Designing a minibinder against a Salinivibrio THIF-type NAD/FAD binding fold domain-containing protein

Target sequence: MDCRPVALFGGACTLGATIAYQLAAKGYTPVIIDHNQTTALDIVAHDPRVRFKEAPALTQDTLQVTLDQCTAQLSPFIGAVIVSELGHAYIQSLGIDGLDAFCQVEARCVVIATNRHLGSVSLNDKPATNRLQRINSISFWSDHNINTDVETLPSRKKSEVLSPLVCFLLSDESNSINDQEFKIKL

Starting binder, 65 residues: SLEKLMQFPPDLLVAGLKAVKIVVESIIKLLEEEGDPDEKYEITVSISKKGKTVTFTVINEEIKN

Backbone model:
Amino acid sequence: MDCRPVALFGGACTLGATIAYQLAAKGYTPVIIDHNQTTALDIVAHDPRVRFKEAPALTQDTLQVTLDQCTAQLSPFIGAVIVSELGHAYIQSLGIDGLDAFCQVEARCVVIATNRHLGSVSLNDKPATNRLQRINSISFWSDHNINTDVETLPSRKKSEVLSPLVCFLLSDESNSINDQEFKIKL
Amino acid sequence: SLEKLMQFPPDLLVAGLKAVKIVVESIIKLLEEEGDPDEKYEITVSISKKGKTVTFTVINEEIKN
């Protein structure tokens, strides 16, 4: 059985679900890492190829246990997507080098930022990652969200526009693309 | 011209064109399935690498007759 797990941090949302369904259709094993059990279980019920791993706390120790369980059950991650404000909070707590420890060689990460979100995971001058070698970001916004404090995740239609780009950035078709920010206004 | 093409990093240009293609195909699929002819789409895809930026803009124009 060819298991290609992709972690979707903060993926229990419409965008995370849409990405998960498209990844599953392409033969990946999407793993939603979130604390919203109700939404995550609805996604899994819709497409049982999607996996859910509950991460109830934002501490580094809890996240390490969660990821250790995921990779022991499946395999190290071939990719990761940082989906929502919660996903960013998970990675801020874990650290990108902490995520790297659970990845396969040449793993890929896509960071998704909204118009209210600072969002980008930047490589510093001395990156600690040895396995997670490609990190790209997608920044999206809408005119409706200007000057609001509330994170506005995209609708189902907008999620269906964004998700194929996420899948492209996780795929071998984008092997030459690293450290790029894709700015999309929807 | 060939000189104009040599001014662009080929990998970045190809990446930008592929990103635009993917987004446009997704919009076409949505319009074919649930099209709202009054919905406006403005897509700007910008890719940058070490100070070089490539920007593609696609706008869905309303037809007014």

The site has a helical part and a strand. The binder's second helix lies across target K157, E160, V161, P164 and F168 and reaches the loop holding S176 and I177. The binder's first strand runs beside target Q180 to I184. All structures and binding outcomes here are computed, and none is measured. Each candidate is made from the current lead and compared with it.

The first candidate is L12M/I22L. In the starting binder's second helix, L12 rests on target Q180, and I22 on target P164 and F168. Predicted binding is about the same, so the start remains the current lead. The pose shifts, with M12 against S176 and L22 keeping F168 but leaving P164. Both swaps preserve hydrophobic character and rough size, which may be why they are tolerated.

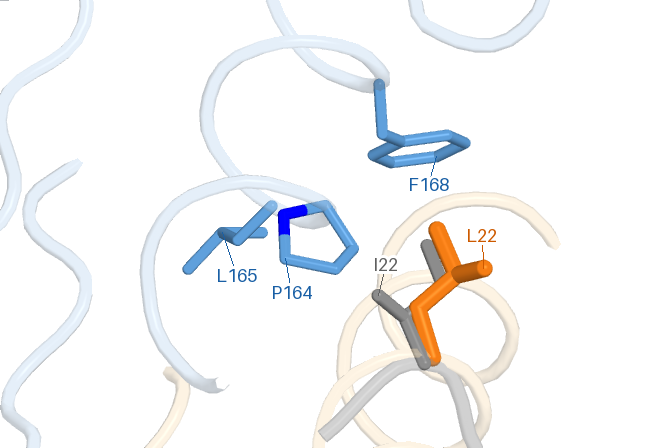
I22L beside target P164, L165 and F168, with the old side chain gray, the new one orange and target residues blue, as in all close-ups. Here and below, any dashes link polar atoms that lie close in one sampled model; the description keeps to bonds found in a majority of the models.

T44D changes a binder strand residue that only grazes target K183, I184 and K185. The prediction hardly moves, and the mutation is dropped. An acid might pair with those lysines, but D44 stays as loosely engaged as the threonine and forms no salt bridge.

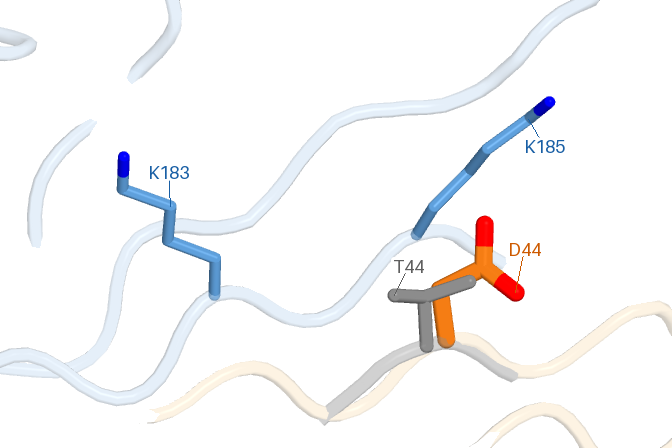
T44D with target K183 and K185.

G16V adds a side chain in the second helix, where the glycine has no stable contact with the target. It is expected to help and becomes the current lead. V16 only brushes target I177, but binder L12 now packs against I177, A19 against target F168, and D11 makes a backbone hydrogen bond to target S176. Binder E39 loses its salt bridge to target K157. Valine probably helps the helix settle onto this hydrophobic patch.

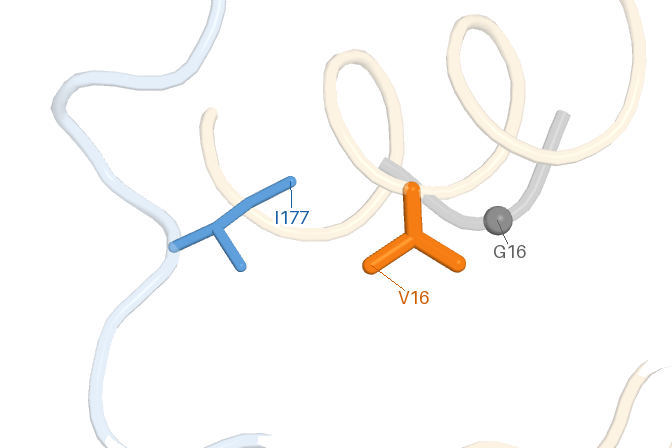
G16V with target I177.

L12P/L30R replaces leucines near opposite ends of that helix, L12 on target I177 and L30 on target K157. Predicted binding is far weaker, and neither is kept. P12 leaves I177 and barely reaches S176, and the D11 hydrogen bond disappears. R30 packs against K157 and E160 but brings its positive charge close to the lysine's. Lost packing, proline's strain on a helix and charge repulsion could all contribute.

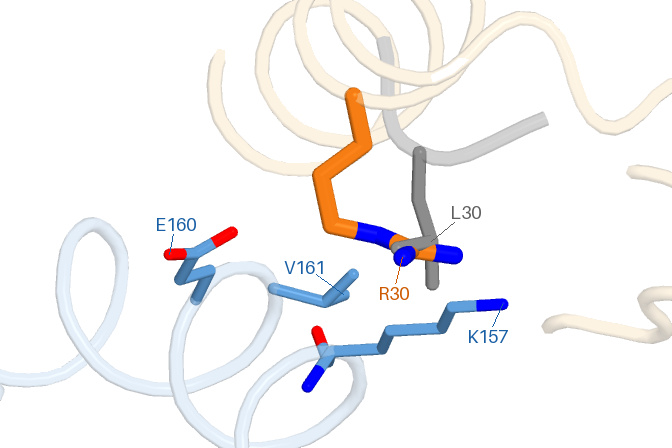
L30R with target K157, E160 and V161.

I47L/S48K alters the binder strand, where I47 packs against target Q180 and F182, and S48 pairs backbone to backbone with target E181. The result is a predicted gain, and both mutations enter the current lead. L47 only skims Q180, while K48 makes a backbone hydrogen bond to it. Target K157 trades its salt bridge with binder E34 for one with E39. Lysine may suit the nearby acidic D179 and E181, though the contacts do not clearly explain the gain.

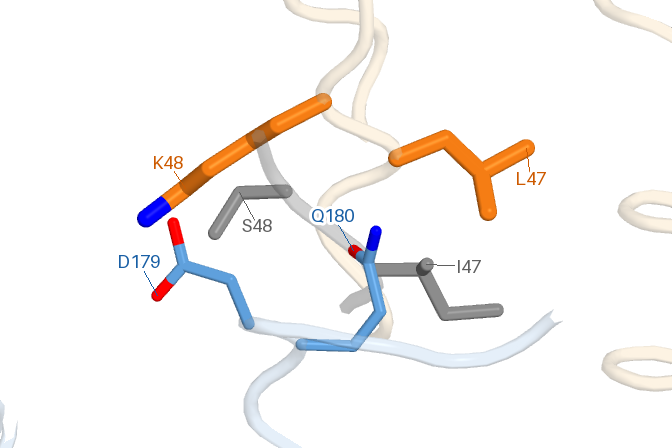
S48K and I47L with target D179 and Q180, the old binder laid onto the new pose.

T44I changes a threonine whose backbone now pairs with that of target K183. Predicted binding stays level, and the current lead stands. I44 keeps the pairing and adds packing against K183. A branched hydrophobic residue suits a strand and can lie along a lysine's carbon chain, but that alone seems to add little.

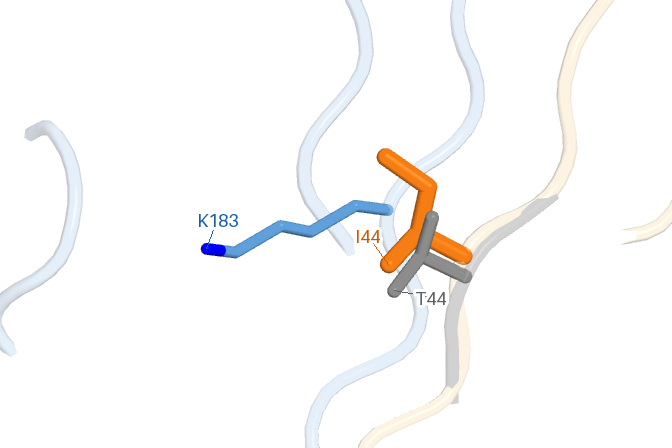
T44I with target K183.

In I43A/K48Y, binder I43 sits at the margin of target K183 and I184, and K48 has its backbone hydrogen bond to Q180. This candidate is predicted to bind worse and is set aside. A43 gains backbone pairing with target K185, but Y48 loses the Q180 bond and only grazes D179 to E181. Removing a positive charge beside acidic residues may matter, as may shrinking a residue that could support the binder's fold.

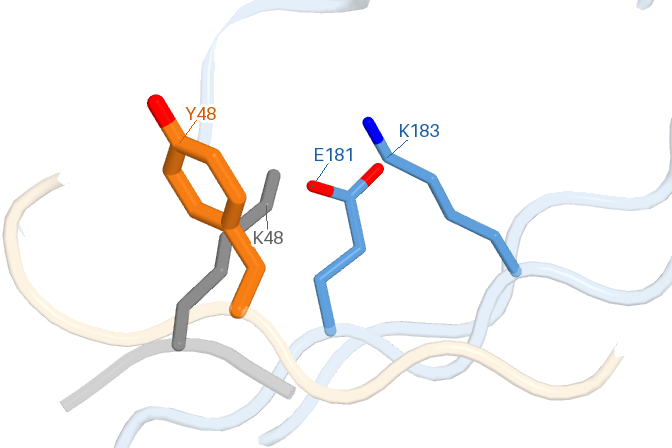
K48Y with target E181 and K183, the old binder laid onto the new pose.

I27M/V45T changes helix residue I27, which rests on target V161, and strand residue V45, which rests on target F182. The pair is expected to hurt and is not carried forward. Both new residues keep those partners, while binder salt bridges to target R156 and K157 are lost or rearranged. Threonine puts a hydroxyl against an aromatic ring and methionine is more flexible than isoleucine, so either could make the packing less favorable.

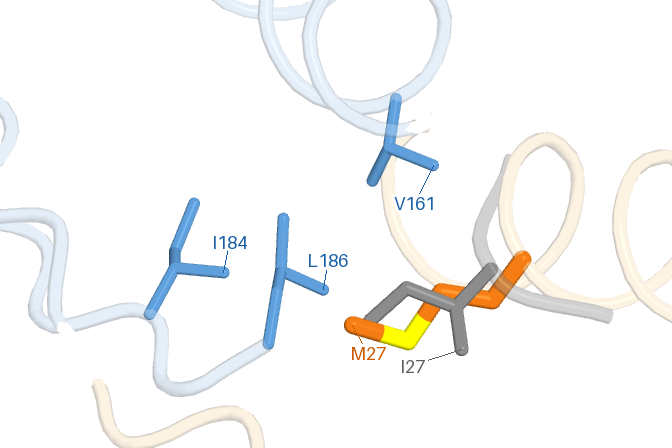
I27M with target V161, I184 and L186.

D11H/E34S removes two binder acids. D11 packs against target S176 and makes a backbone hydrogen bond to it, and loop residue E34 has a salt bridge to target R156. Predicted binding is essentially unchanged, so the current lead stays. H11 retains the hydrogen bond, and S34 has no lasting target contact. The R156 bridge appears dispensable, unless the histidine offsets its loss.

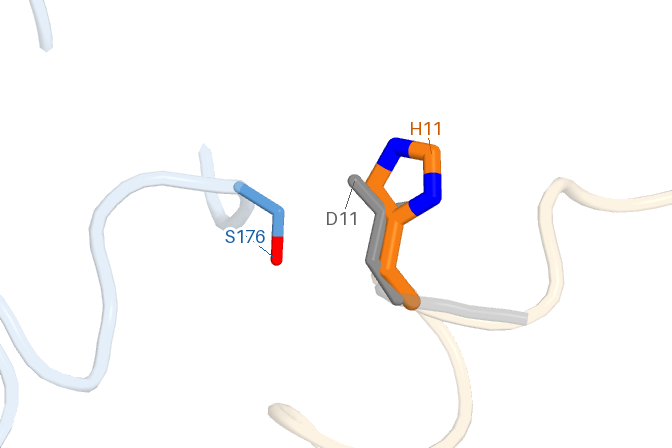
D11H with target S176.

T44I/S46P combines two strand mutations, at T44, which pairs with the target K183 backbone, and S46, which lightly touches target Q180 and E181. Predicted binding is stronger, and this becomes the current lead. I44 again packs against K183, and P46 lies loosely by Q180, E181 and K183. Binder S26 and L30 gain packing on target V161, while the E34 and E39 salt bridges go. Since T44I alone made no difference, the gain points to proline, by itself or together with I44. Its ring may hold the strand in a shape that fits.

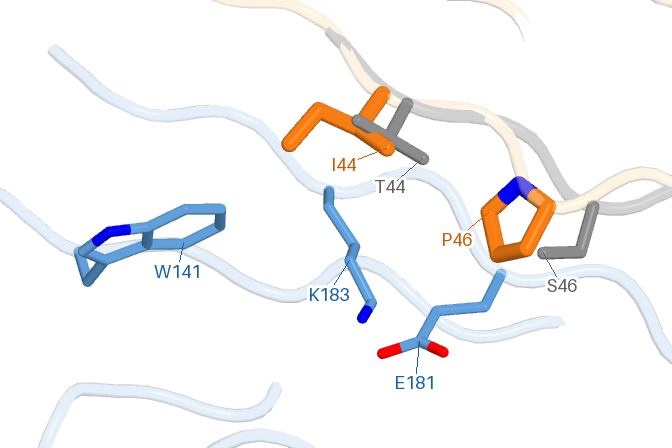
T44I and S46P with target W141, E181 and K183.

A19G/N60D changes A19, packed against target F168 and F182, and N60, which lies in the binder's third helix without a stable target contact. The candidate is predicted to bind better and takes over as the current lead. G19 only skims target L165, F168 and F182, and D60 stays off the interface. Binder Y41 gains packing on target L186, D11 changes how it hydrogen-bonds to S176, and I27 leaves V161. Losing the methyl group may let the helix reseat, but the two mutations' effects cannot be separated.

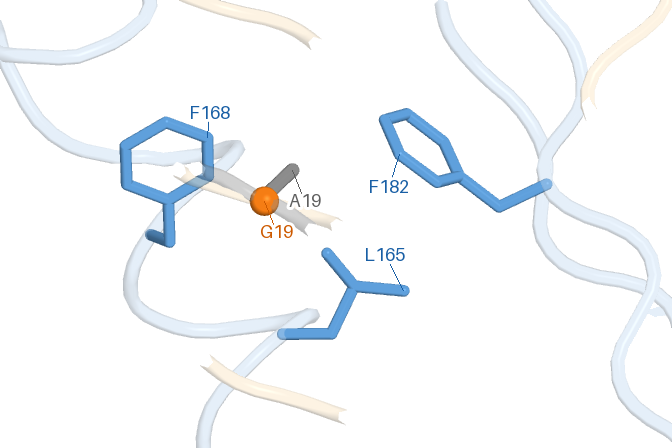
A19G with target L165, F168 and F182.

L12N/E42M replaces L12, on target I177, and strand residue E42, which packs against target K185 and pairs with its backbone. A predicted loss follows, and both are discarded. N12 moves to S176, where D11 loses its hold. M42 keeps the backbone pairing but not the packing. A polar residue probably covers I177 poorly, and methionine gives up a charge that complements K185.

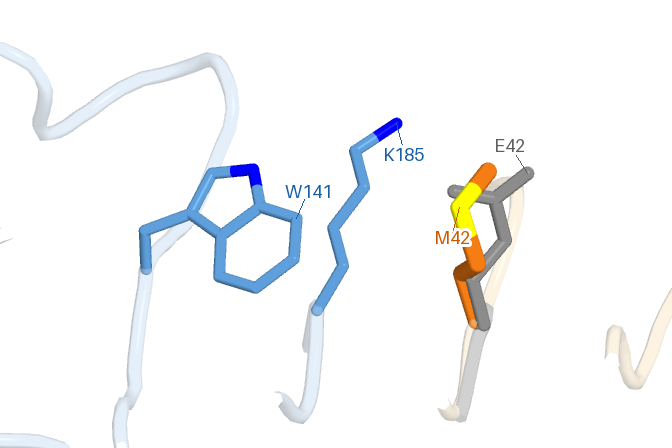
E42M with target W141 and K185.

L30Y/E42D changes L30, which lies on target K157 and V161, and E42 beside target K185. Predicted binding is weaker, leaving the current lead in place. Y30 extends its reach to target K158 and L186, and D42 keeps the glutamate's contacts, but binder I44 comes off target W141. The bulky ring or the shorter acid may disturb the strand's position, although the contacts give no clear cause.

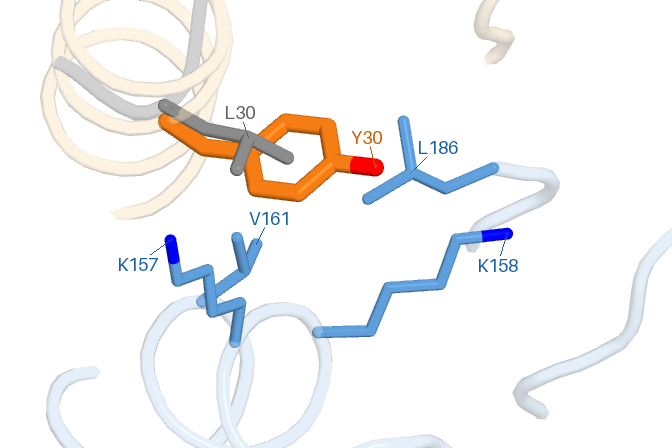
L30Y with target K157, K158, V161 and L186.

V20I/E39W enlarges two lightly engaged binder residues, helix V20 near target F182 and loop E39 near target H144, K158 and L186. The change is expected to hurt and is not adopted. I20 remains marginal, while W39 packs against K157 and L186. Binder V16 loses target F182 and S26 loses V161, although I27 regains it. The added bulk may displace the helix from a better fit.

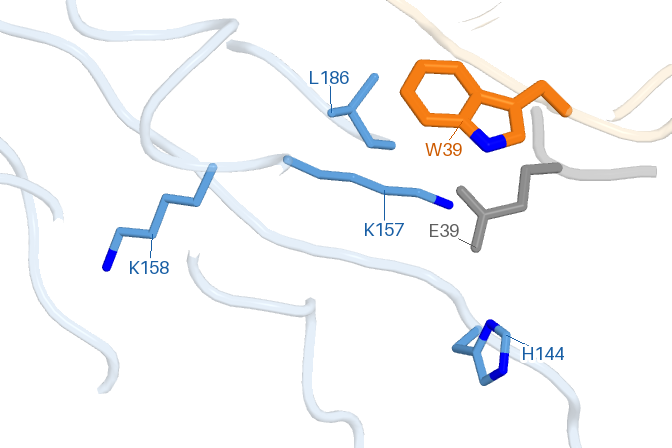
E39W with target H144, K157, K158 and L186.

V23W/E39L changes the same loop glutamate together with helix residue V23, which packs against target L165 and I184. It is predicted to bind far worse and is dropped. W23 keeps I184 but loses L165, and L39 only brushes K158. Binder V16 leaves target F182, and I27 and Y41 leave L186. Tryptophan is probably too large for the space between the target's helix and strand, though L39 may share the blame.

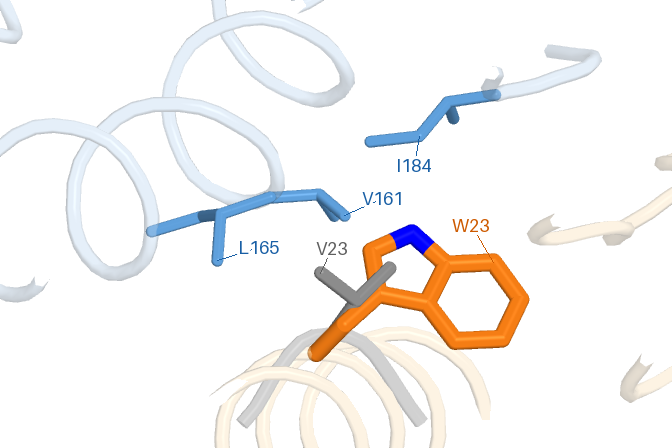
V23W with target V161, L165 and I184.

E39Q/I59T alters E39, still loosely near target H144, K158 and L186, and loop residue I59, which has no stable target contact. This brings a predicted gain, and both mutations join the current lead. Q39 packs against L186 and hydrogen-bonds to its backbone, and binder I27 returns to target V161. Unlike glutamate, glutamine can donate a side-chain hydrogen bond, and it avoids negative charge near the end of the target chain. That is a plausible reason, but T59, though still off the interface, is not tested separately.

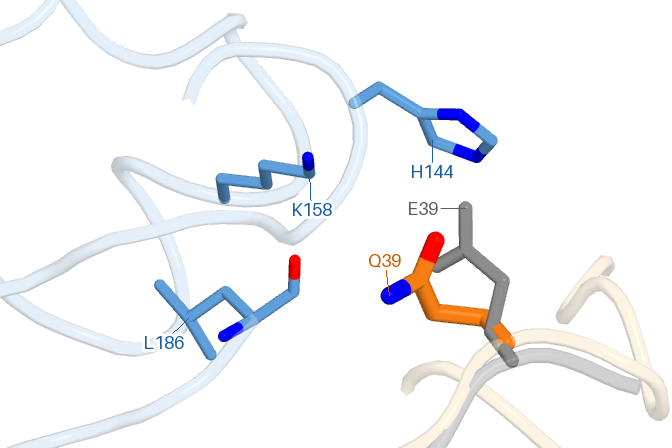
E39Q with target H144, K158 and L186.

The best design overall is G16V/A19G/E39Q/T44I/S46P/I47L/S48K/I59T/N60D. It is predicted to bind far better than the start, with a confidently modelled interface.

Final binder sequence: SLEKLMQFPPDLLVAVLKGVKIVVESIIKLLEEEGDPDQKYEIIVPLKKKGKTVTFTVTDEEIKN

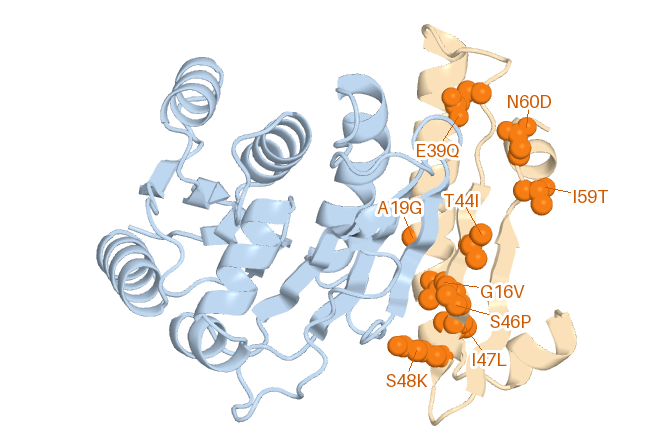
The final complex, with the target pale blue, the binder pale orange and side chains that differ from the start as orange spheres.

The predictions favor a binder helix that covers the target's hydrophobic surface with modest side chains: L12, A15 and V16 on target I177, V16 also on F182, I22 on P164 and F168, V23 on L165 and I184, and S26 and I27 on V161. Binder K18 lies on F168 and L30 on K157, with a small residue at 19 and a hydrogen bond from 11 to target S176.

Along the strand, they favor backbone pairing from binder E42 and I44 to target K185 and K183, with I44 also on W141, V45 on F182 and proline at 46. Binder K48 bonds to Q180 and forms a salt bridge with D179 in the final model, while Q39 and Y41 hold target L186. Salt bridges to target R156 and K157 appear optional.

The predictions disfavor proline or asparagine at binder position 12, arginine or tyrosine at 30, tryptophan at 23, large hydrophobic residues at 39, and replacing E42, V45 or K48 as tried here. Each of these comes from a paired mutation, so the individual warnings are inferences.